Side-chain changes in a minibinder against a eukaryotic N6-adenine methyltransferase

A phenylalanine on a loop, close to a tyrosine and the side chains of neighbouring helices, marks this site on the target, a eukaryotic N6-adenine methyltransferase. All structures and binding effects here are computed, not measured, and may be mistaken.

Target sequence: MIQQRSMFADGFVERHDLEQYFWTEKTVSNLIHAIESYTNLLCIATPSLAHALHEEGREEALYDIDTRFSYLPKFRYYDLLNPEDVSEEFRIVVFDPPFFYIPMHKVFEAVCKVVSYNFNTKIMIAFLRREQNELFQYFRAFNIKPTNFLLEYATVSPNKWRNYCLYSNVDLPGIKRLNK

Starting binder sequence: SVLTMFLSELSPKRQEIVREALRRTLRKGITDVDEIVKALSEQGTKASAQPNEGDDGKQVLLIVVKFPDSPDTIIVVVEVDEEELEDIASEVQ

Modelled complex:
């Protein structure tokens, strides 16, 4: 049973060939609560969050390779295999990288470029818990930690949600870094 | 590409370039890492200071450097305390 209503109710089908999976409405609502006091949010490969913010009247940037989201006013086509520098300044980044297809050094390069090498930028990255040591190796400059935030993927069985973790360099409302 | 390297992992020539940039800020009497970051930024060099949780007073500077003979961007990690800042400020090279 699908719990994420806004994306599927609006007719979007997940592109699993792009490693694209949408979050549940509950996860999106909890993320919006965590970031609601900030401006200049960048969504990288997180269209379910960008879409929900748009439906609430809040236009934030979405960088994605999937041009179905070009209806969003601040959508930018962004190829993680060829990351580019940006001129915009973002205060917080929420990223759900396609990490089977995109090598970690490209994921890291993309984040560095979108934040203009400001390592104090608030970042939140979804990733596989089992592979988190590789993430920590590349993202040492950002000092990210695993968090207590539960990522719920709408088409992934609930017993598998624990395979994923949200990593961040900051505590936010409802999101707390774990001391490890 | 983007690489992260500790200062000690750079070639001696590259280490000296980074140490000279830091030395210039220290000669101006700047020893606070947030002021060092500001001074580097005014010179056109991107840098960040991160708290060094749990370590005995050391702070971490991240200095973004693009050396003239390389297309790579290198994030240089510099761990600093008062002794290390004094060593950099010295003219003993």

The binder has 93 residues, so every residue numbered above 100 belongs to the target. Initially, its strands present Val2 to Phe108, Glu109 and Tyr117, while Leu62, Val64, Thr73 and Ile75 together cover Phe108, Tyr117, Phe119 and Ala141. Lys46 and Gln50 hydrogen-bond to the target backbone at Ser116 and Ala141, respectively. Each variant is made from the best design so far and compared with it.

(1) Val2Phe/Ser48Ala is predicted to impair binding and is dropped. The variant cannot be placed reliably on the target, so its contacts are unknown. Phenylalanine may be too bulky for the space Val2 occupies, but the loss of the Ser48 hydroxyl near Phe119 could also matter.

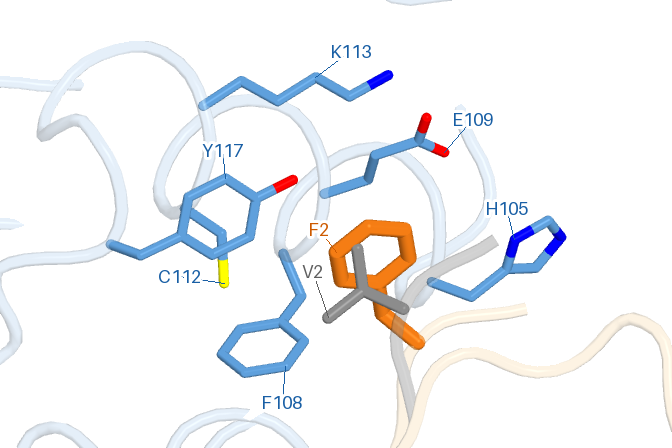
Val2Phe near Phe108, Glu109 and Tyr117, with the old side chain gray, the new one orange and target residues blue. Dashes in these pictures mark polar contacts in a single prediction; only those that persist from model to model count as bonds in the text.

(2) Ser48Ala/Ile75Leu ranks lower than the starting design, which stays. Again, no dependable binding geometry emerges. Leucine branches differently from isoleucine and may fit less well against Phe108 and Phe119, although Ser48Ala, shared with the previous variant, could account for both results.

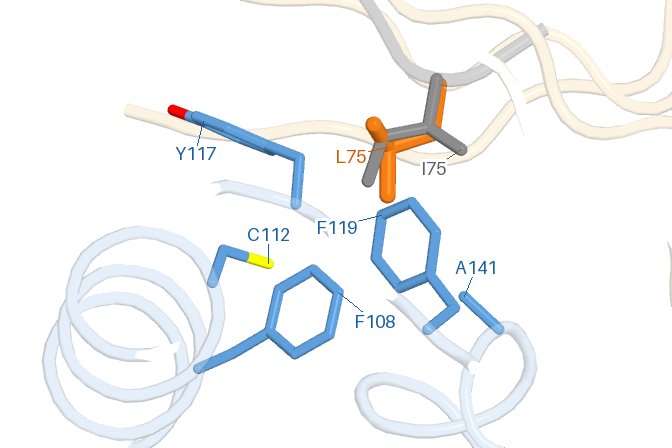
Ile75Leu with target Phe108, Phe119 and Ala141.

(3) Val60Arg is predicted to be advantageous and is carried forward. Valine at this third-strand position makes no lasting contact, whereas the longer arginine just reaches Arg140. Elsewhere, the Ala49 backbone gains a hydrogen bond to Asn120, and Lys46 trades its bond to Ser116 for contact with Tyr117. The benefit may therefore be partly indirect.

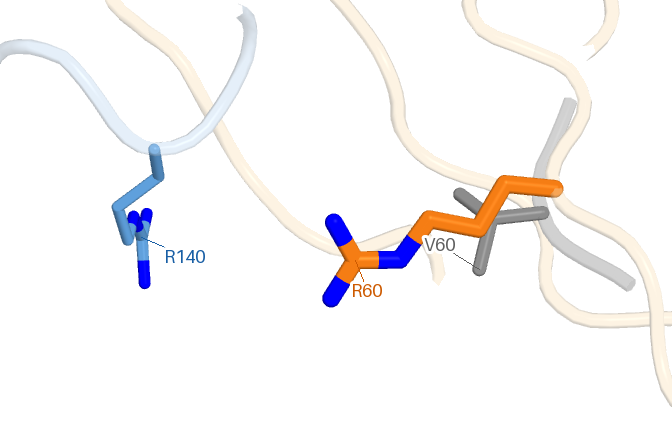
Val60Arg beside target Arg140.

(4) Val77Ile ranks higher and is kept. On the fourth strand, the added carbon brings a previously uninvolved position into glancing contact with Arg140. It may fill a little space at the interface edge, but so light a contact explains little.

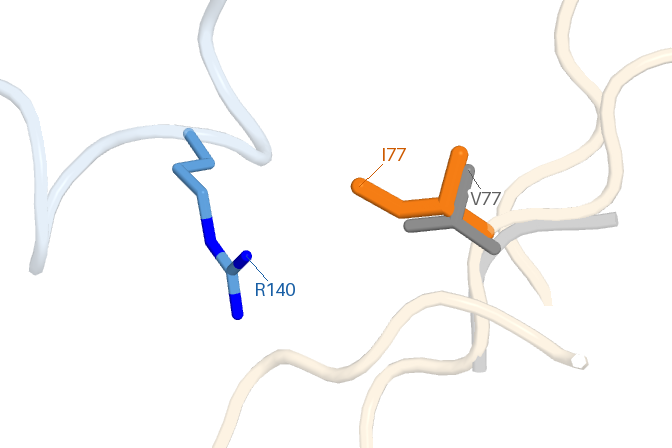
Val77Ile with target Arg140.

(5) Leu62Ala is predicted to be severely damaging, so leucine stays. From the third strand, leucine spans Phe119 and Ala141, while alanine reaches only Phe119. Arg60 also loses the hydrogen bond it now makes to the Arg140 backbone, and Ile75 loses contact with Ala141. The truncation probably leaves a hydrophobic gap that new contacts at Thr4 and Ile77 cannot offset.

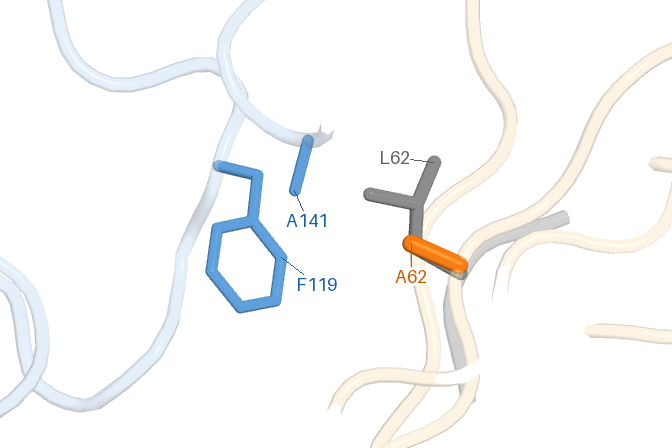
Leu62Ala opposite target Phe119 and Ala141.

(6) Gln50Leu is predicted to be tolerated, without gain, and is not adopted. The second-strand glutamine hydrogen-bonds to the backbones of Phe119 and Ala141; leucine instead rests against Phe119, while Val64 and Ile75 lose some packing. Nonpolar burial may roughly compensate for the missing bonds.

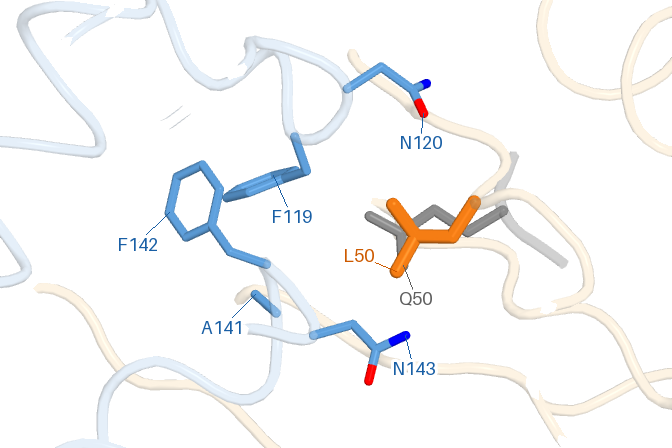
Gln50Leu near target Phe119, Asn120 and Ala141.

(7) Met5Val leaves the ranking essentially unchanged, and methionine remains. Either side chain only brushes Arg140 from the first strand, suggesting that this position contributes little. Ile75 loses its contact with Ala141 at no evident cost.

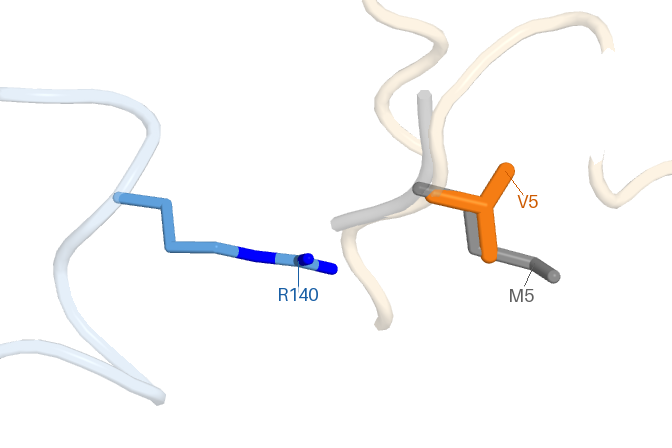
Met5Val beside target Arg140.

(8) Ser48Val ranks about level with the best design so far and is set aside. Valine stays against Phe119 from the second strand but cannot make serine's hydrogen bond to that residue's backbone. A new bond from Gln50 to Asn120 may help balance the loss.

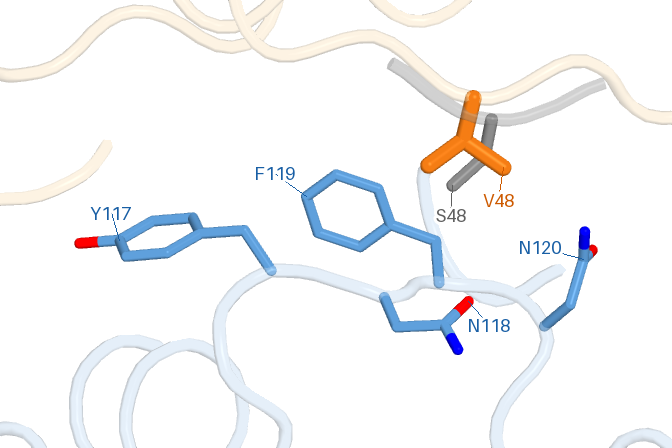
Ser48Val with target Tyr117, Asn118, Phe119 and Asn120.

(9) Phe6Tyr/Ile75Val is predicted to improve binding, and both changes are carried forward. On the first strand, Tyr6 meets Arg140 more lightly than phenylalanine does. On the fourth, Val75 keeps Phe119 but gives up Phe108 and Ala141, and nearby Val64 loses Phe119. These reduced contacts do not explain the improvement, and neither change can be credited alone.

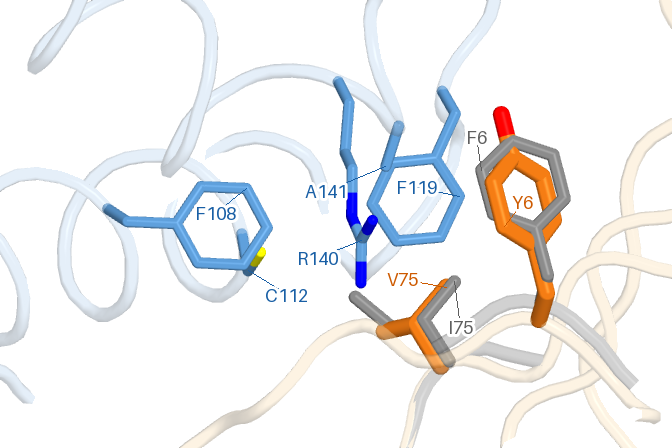
Phe6Tyr and Ile75Val with target Phe108, Phe119, Arg140 and Ala141.

(10) Ser1Thr/Gln50Tyr ranks far lower and is discarded. The terminal Thr1 settles against His105, but Tyr50 only grazes Tyr117 and lacks glutamine's bonds to Phe119 and Ala141. Val2 and Lys46 leave Tyr117, and Ala49 loses its bond to Asn120. Since leucine is tolerated at position 50, ring bulk seems a likelier problem than the missing glutamine bonds, though Ser1Thr may contribute.

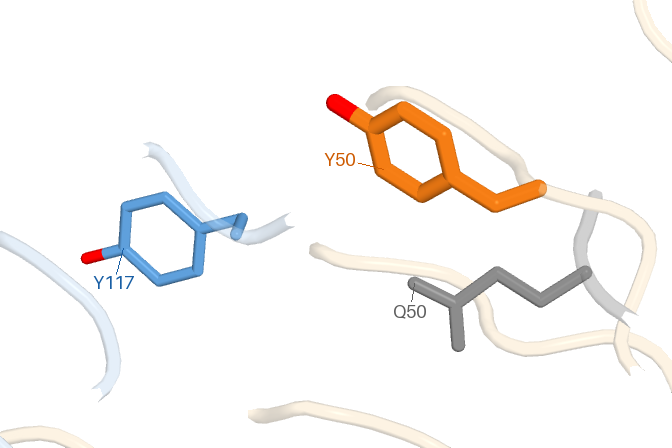
Gln50Tyr near target Tyr117, with the old binder superimposed on the new pose.

(11) Arg60Val is predicted to impair binding, so arginine is retained. The reversal removes the hydrogen bond to the Arg140 backbone, and Gln50 loses its bond to Phe119. In agreement with variant 3, this position appears to benefit from a long hydrogen-bond donor that can reach the target's main chain.

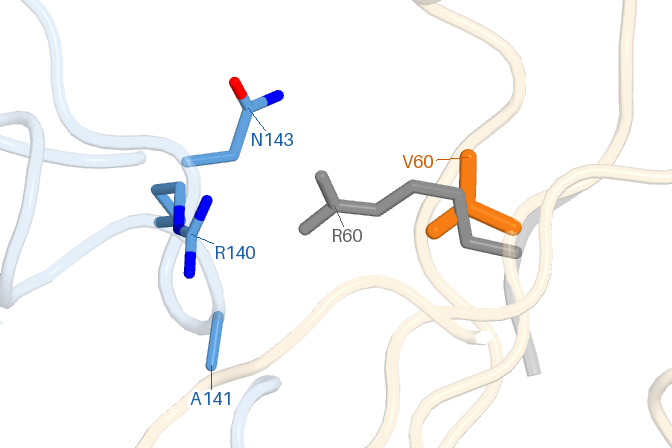
Arg60Val with target Arg140, Ala141 and Asn143.

(12) Gly54Asp is predicted to be neutral and is not taken up. Neither residue engages the target consistently from this binder loop, which probably explains why the added charge matters so little.

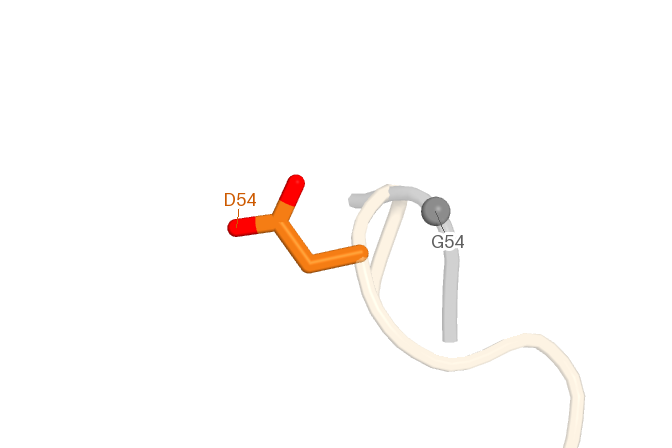
Gly54Asp, with no target residue close enough to be drawn.

(13) Thr4Tyr/Arg60Phe ranks lower, and neither change is kept. Tyr4, on the first strand, lies against Phe108, Tyr138, Arg140 and Ala141 and hydrogen-bonds to the target backbone. However, Phe60 loses arginine's hold on Arg140, and a salt bridge between binder Glu9 and Arg140 disappears, as do the Ala49–Asn120 and Gln50–Phe119 bonds. Either change could be responsible.

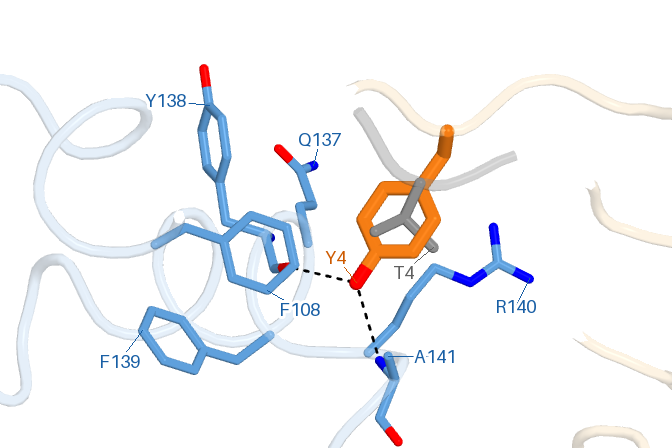
Thr4Tyr among target Phe108, Tyr138, Arg140 and Ala141.

(14) Lys46Glu/Leu62Phe is predicted to be strongly damaging and is rejected. The loop residue Glu46 no longer meets Tyr117. Phe62 still covers Phe119 and Ala141, but the binder shifts, breaking the Ala49–Asn120, Gln50–Ala141 and Arg60–Arg140 hydrogen bonds. The larger ring may push the sheet out of position, although its effect cannot be separated from the charge reversal.

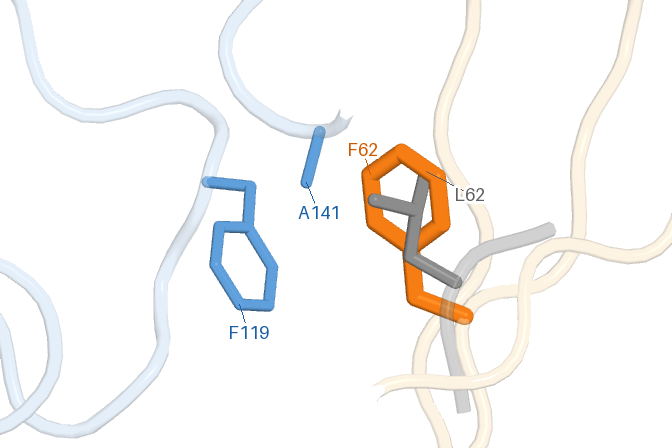
Leu62Phe opposite target Phe119 and Ala141.

(15) Thr4Tyr alone ranks far lower and is not adopted. Tyrosine makes the same broad contacts as in variant 13, while the backbone bond from position 4 to Arg140, the Glu9 salt bridge and the Ala49–Asn120 and Gln50–Phe119 bonds are lost. The ring apparently gains local contact at the expense of the wider polar network. The contacts do not show why the penalty is milder alongside Arg60Phe.

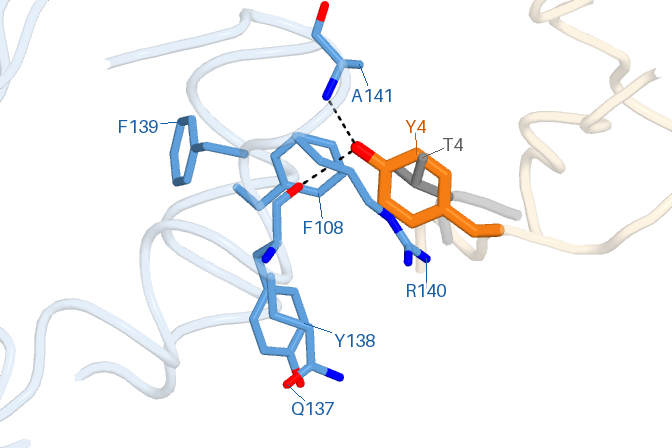
Thr4Tyr with target Phe108, Tyr138, Arg140 and Ala141.

(16) Glu9Arg is predicted to impair binding greatly, and glutamate stays. This loop position loses its salt bridge to Arg140 and now carries a like charge, which probably repels it. The binder moves, losing contacts at Thr4, Lys46 and Ala49. New interactions, including a salt bridge from Asp55 to Lys145, do not make up the difference.

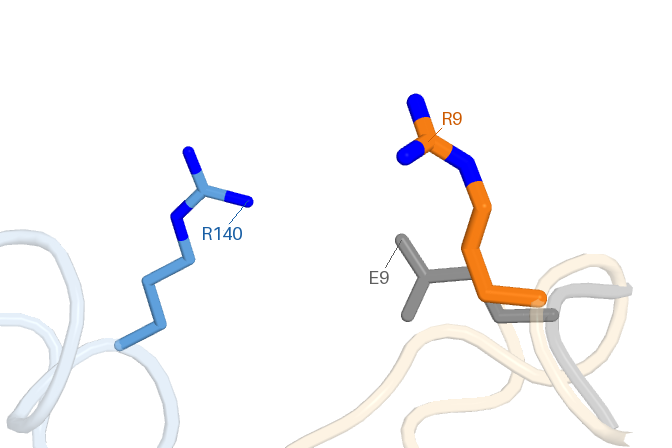
Glu9Arg with target Arg140.

(17) Thr4Lys ranks far below the best design so far and is dropped. No reliable model of the complex results, so contacts offer no explanation. A long, positive side chain is plausibly ill suited to a spot bordered by Phe108, Tyr138 and the positive Arg140.

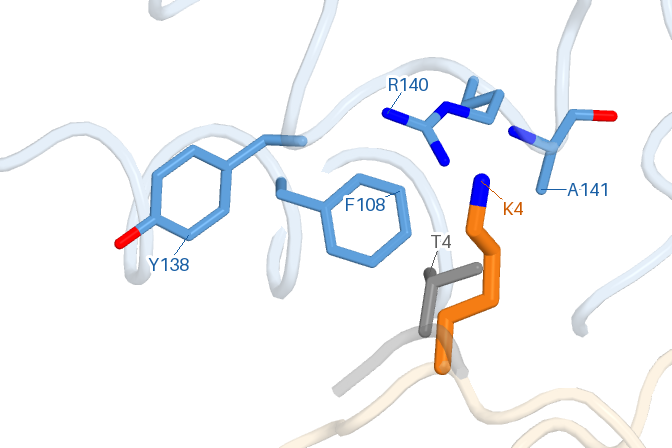
Thr4Lys near target Phe108, Tyr138 and Arg140.

(18) Thr4Pro is predicted to be advantageous and is kept. Proline nestles against Phe108, Tyr138 and Arg140, and Val2 gains contact with Cys112. The backbone hydrogen bond to Arg140 survives, presumably through proline's carbonyl, since its nitrogen has no hydrogen to donate. Smaller than tyrosine and without lysine's charge, proline seems to add nonpolar contact without disturbing its neighbours.

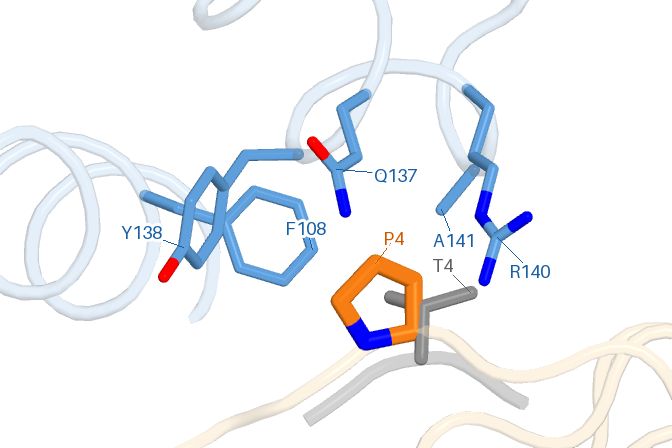
Thr4Pro among target Phe108, Tyr138 and Arg140.

The best design overall is variant 18, which carries Thr4Pro/Phe6Tyr/Val60Arg/Ile75Val/Val77Ile. It ranks far higher than the start, and its interface is predicted with confidence.

Final binder sequence: SVLPMYLSELSPKRQEIVREALRRTLRKGITDVDEIVKALSEQGTKASAQPNEGDDGKQRLLIVVKFPDSPDTIVVIVEVDEEELEDIASEVQ

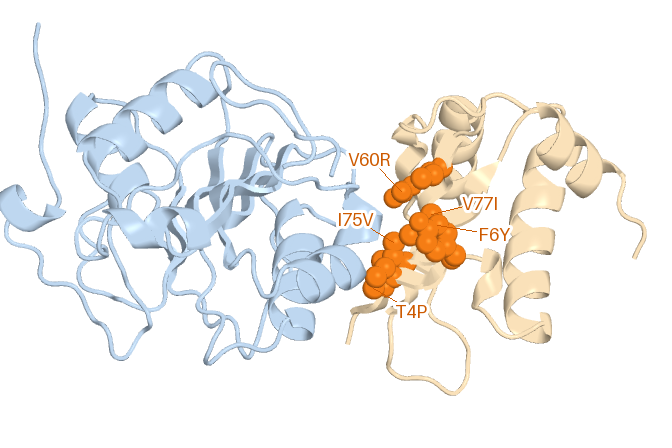
The whole final complex, with the target pale blue, the binder pale orange and side chains that differ from the start as orange spheres.

Against this target, the predictions favor a sheet of modestly sized nonpolar side chains facing the aromatic residues. Val2 lies among Phe108, Glu109, Cys112 and Tyr117, and Pro4 meets Phe108 and Tyr138. Leu62 spans Phe119 and Ala141, with Val75 also on Phe119, while Val64 and Lys46 cover Tyr117.

They also favor a polar network around Arg140: an acidic residue at position 9 for the salt bridge, arginine at 60 to reach the target backbone, and a main-chain bond from position 4, with Tyr6 and Ile77 alongside. Ser48, Ala49 and Gln50 supply hydrogen bonds to Phe119, Asn120 and Ala141, although valine at 48 or leucine at 50 is tolerated. Glu53 pairs with Arg177, but its contribution is untested.

The predictions disfavor shortening Leu62 to alanine, a positive charge at position 4 or 9, and tyrosine at 4. Aromatic residues at 2, 50, 60 and 62 are also suspect, though each appears only in a paired change. Added contact seems to help most when it leaves the existing hydrogen bonds and the Arg140 salt bridge in place.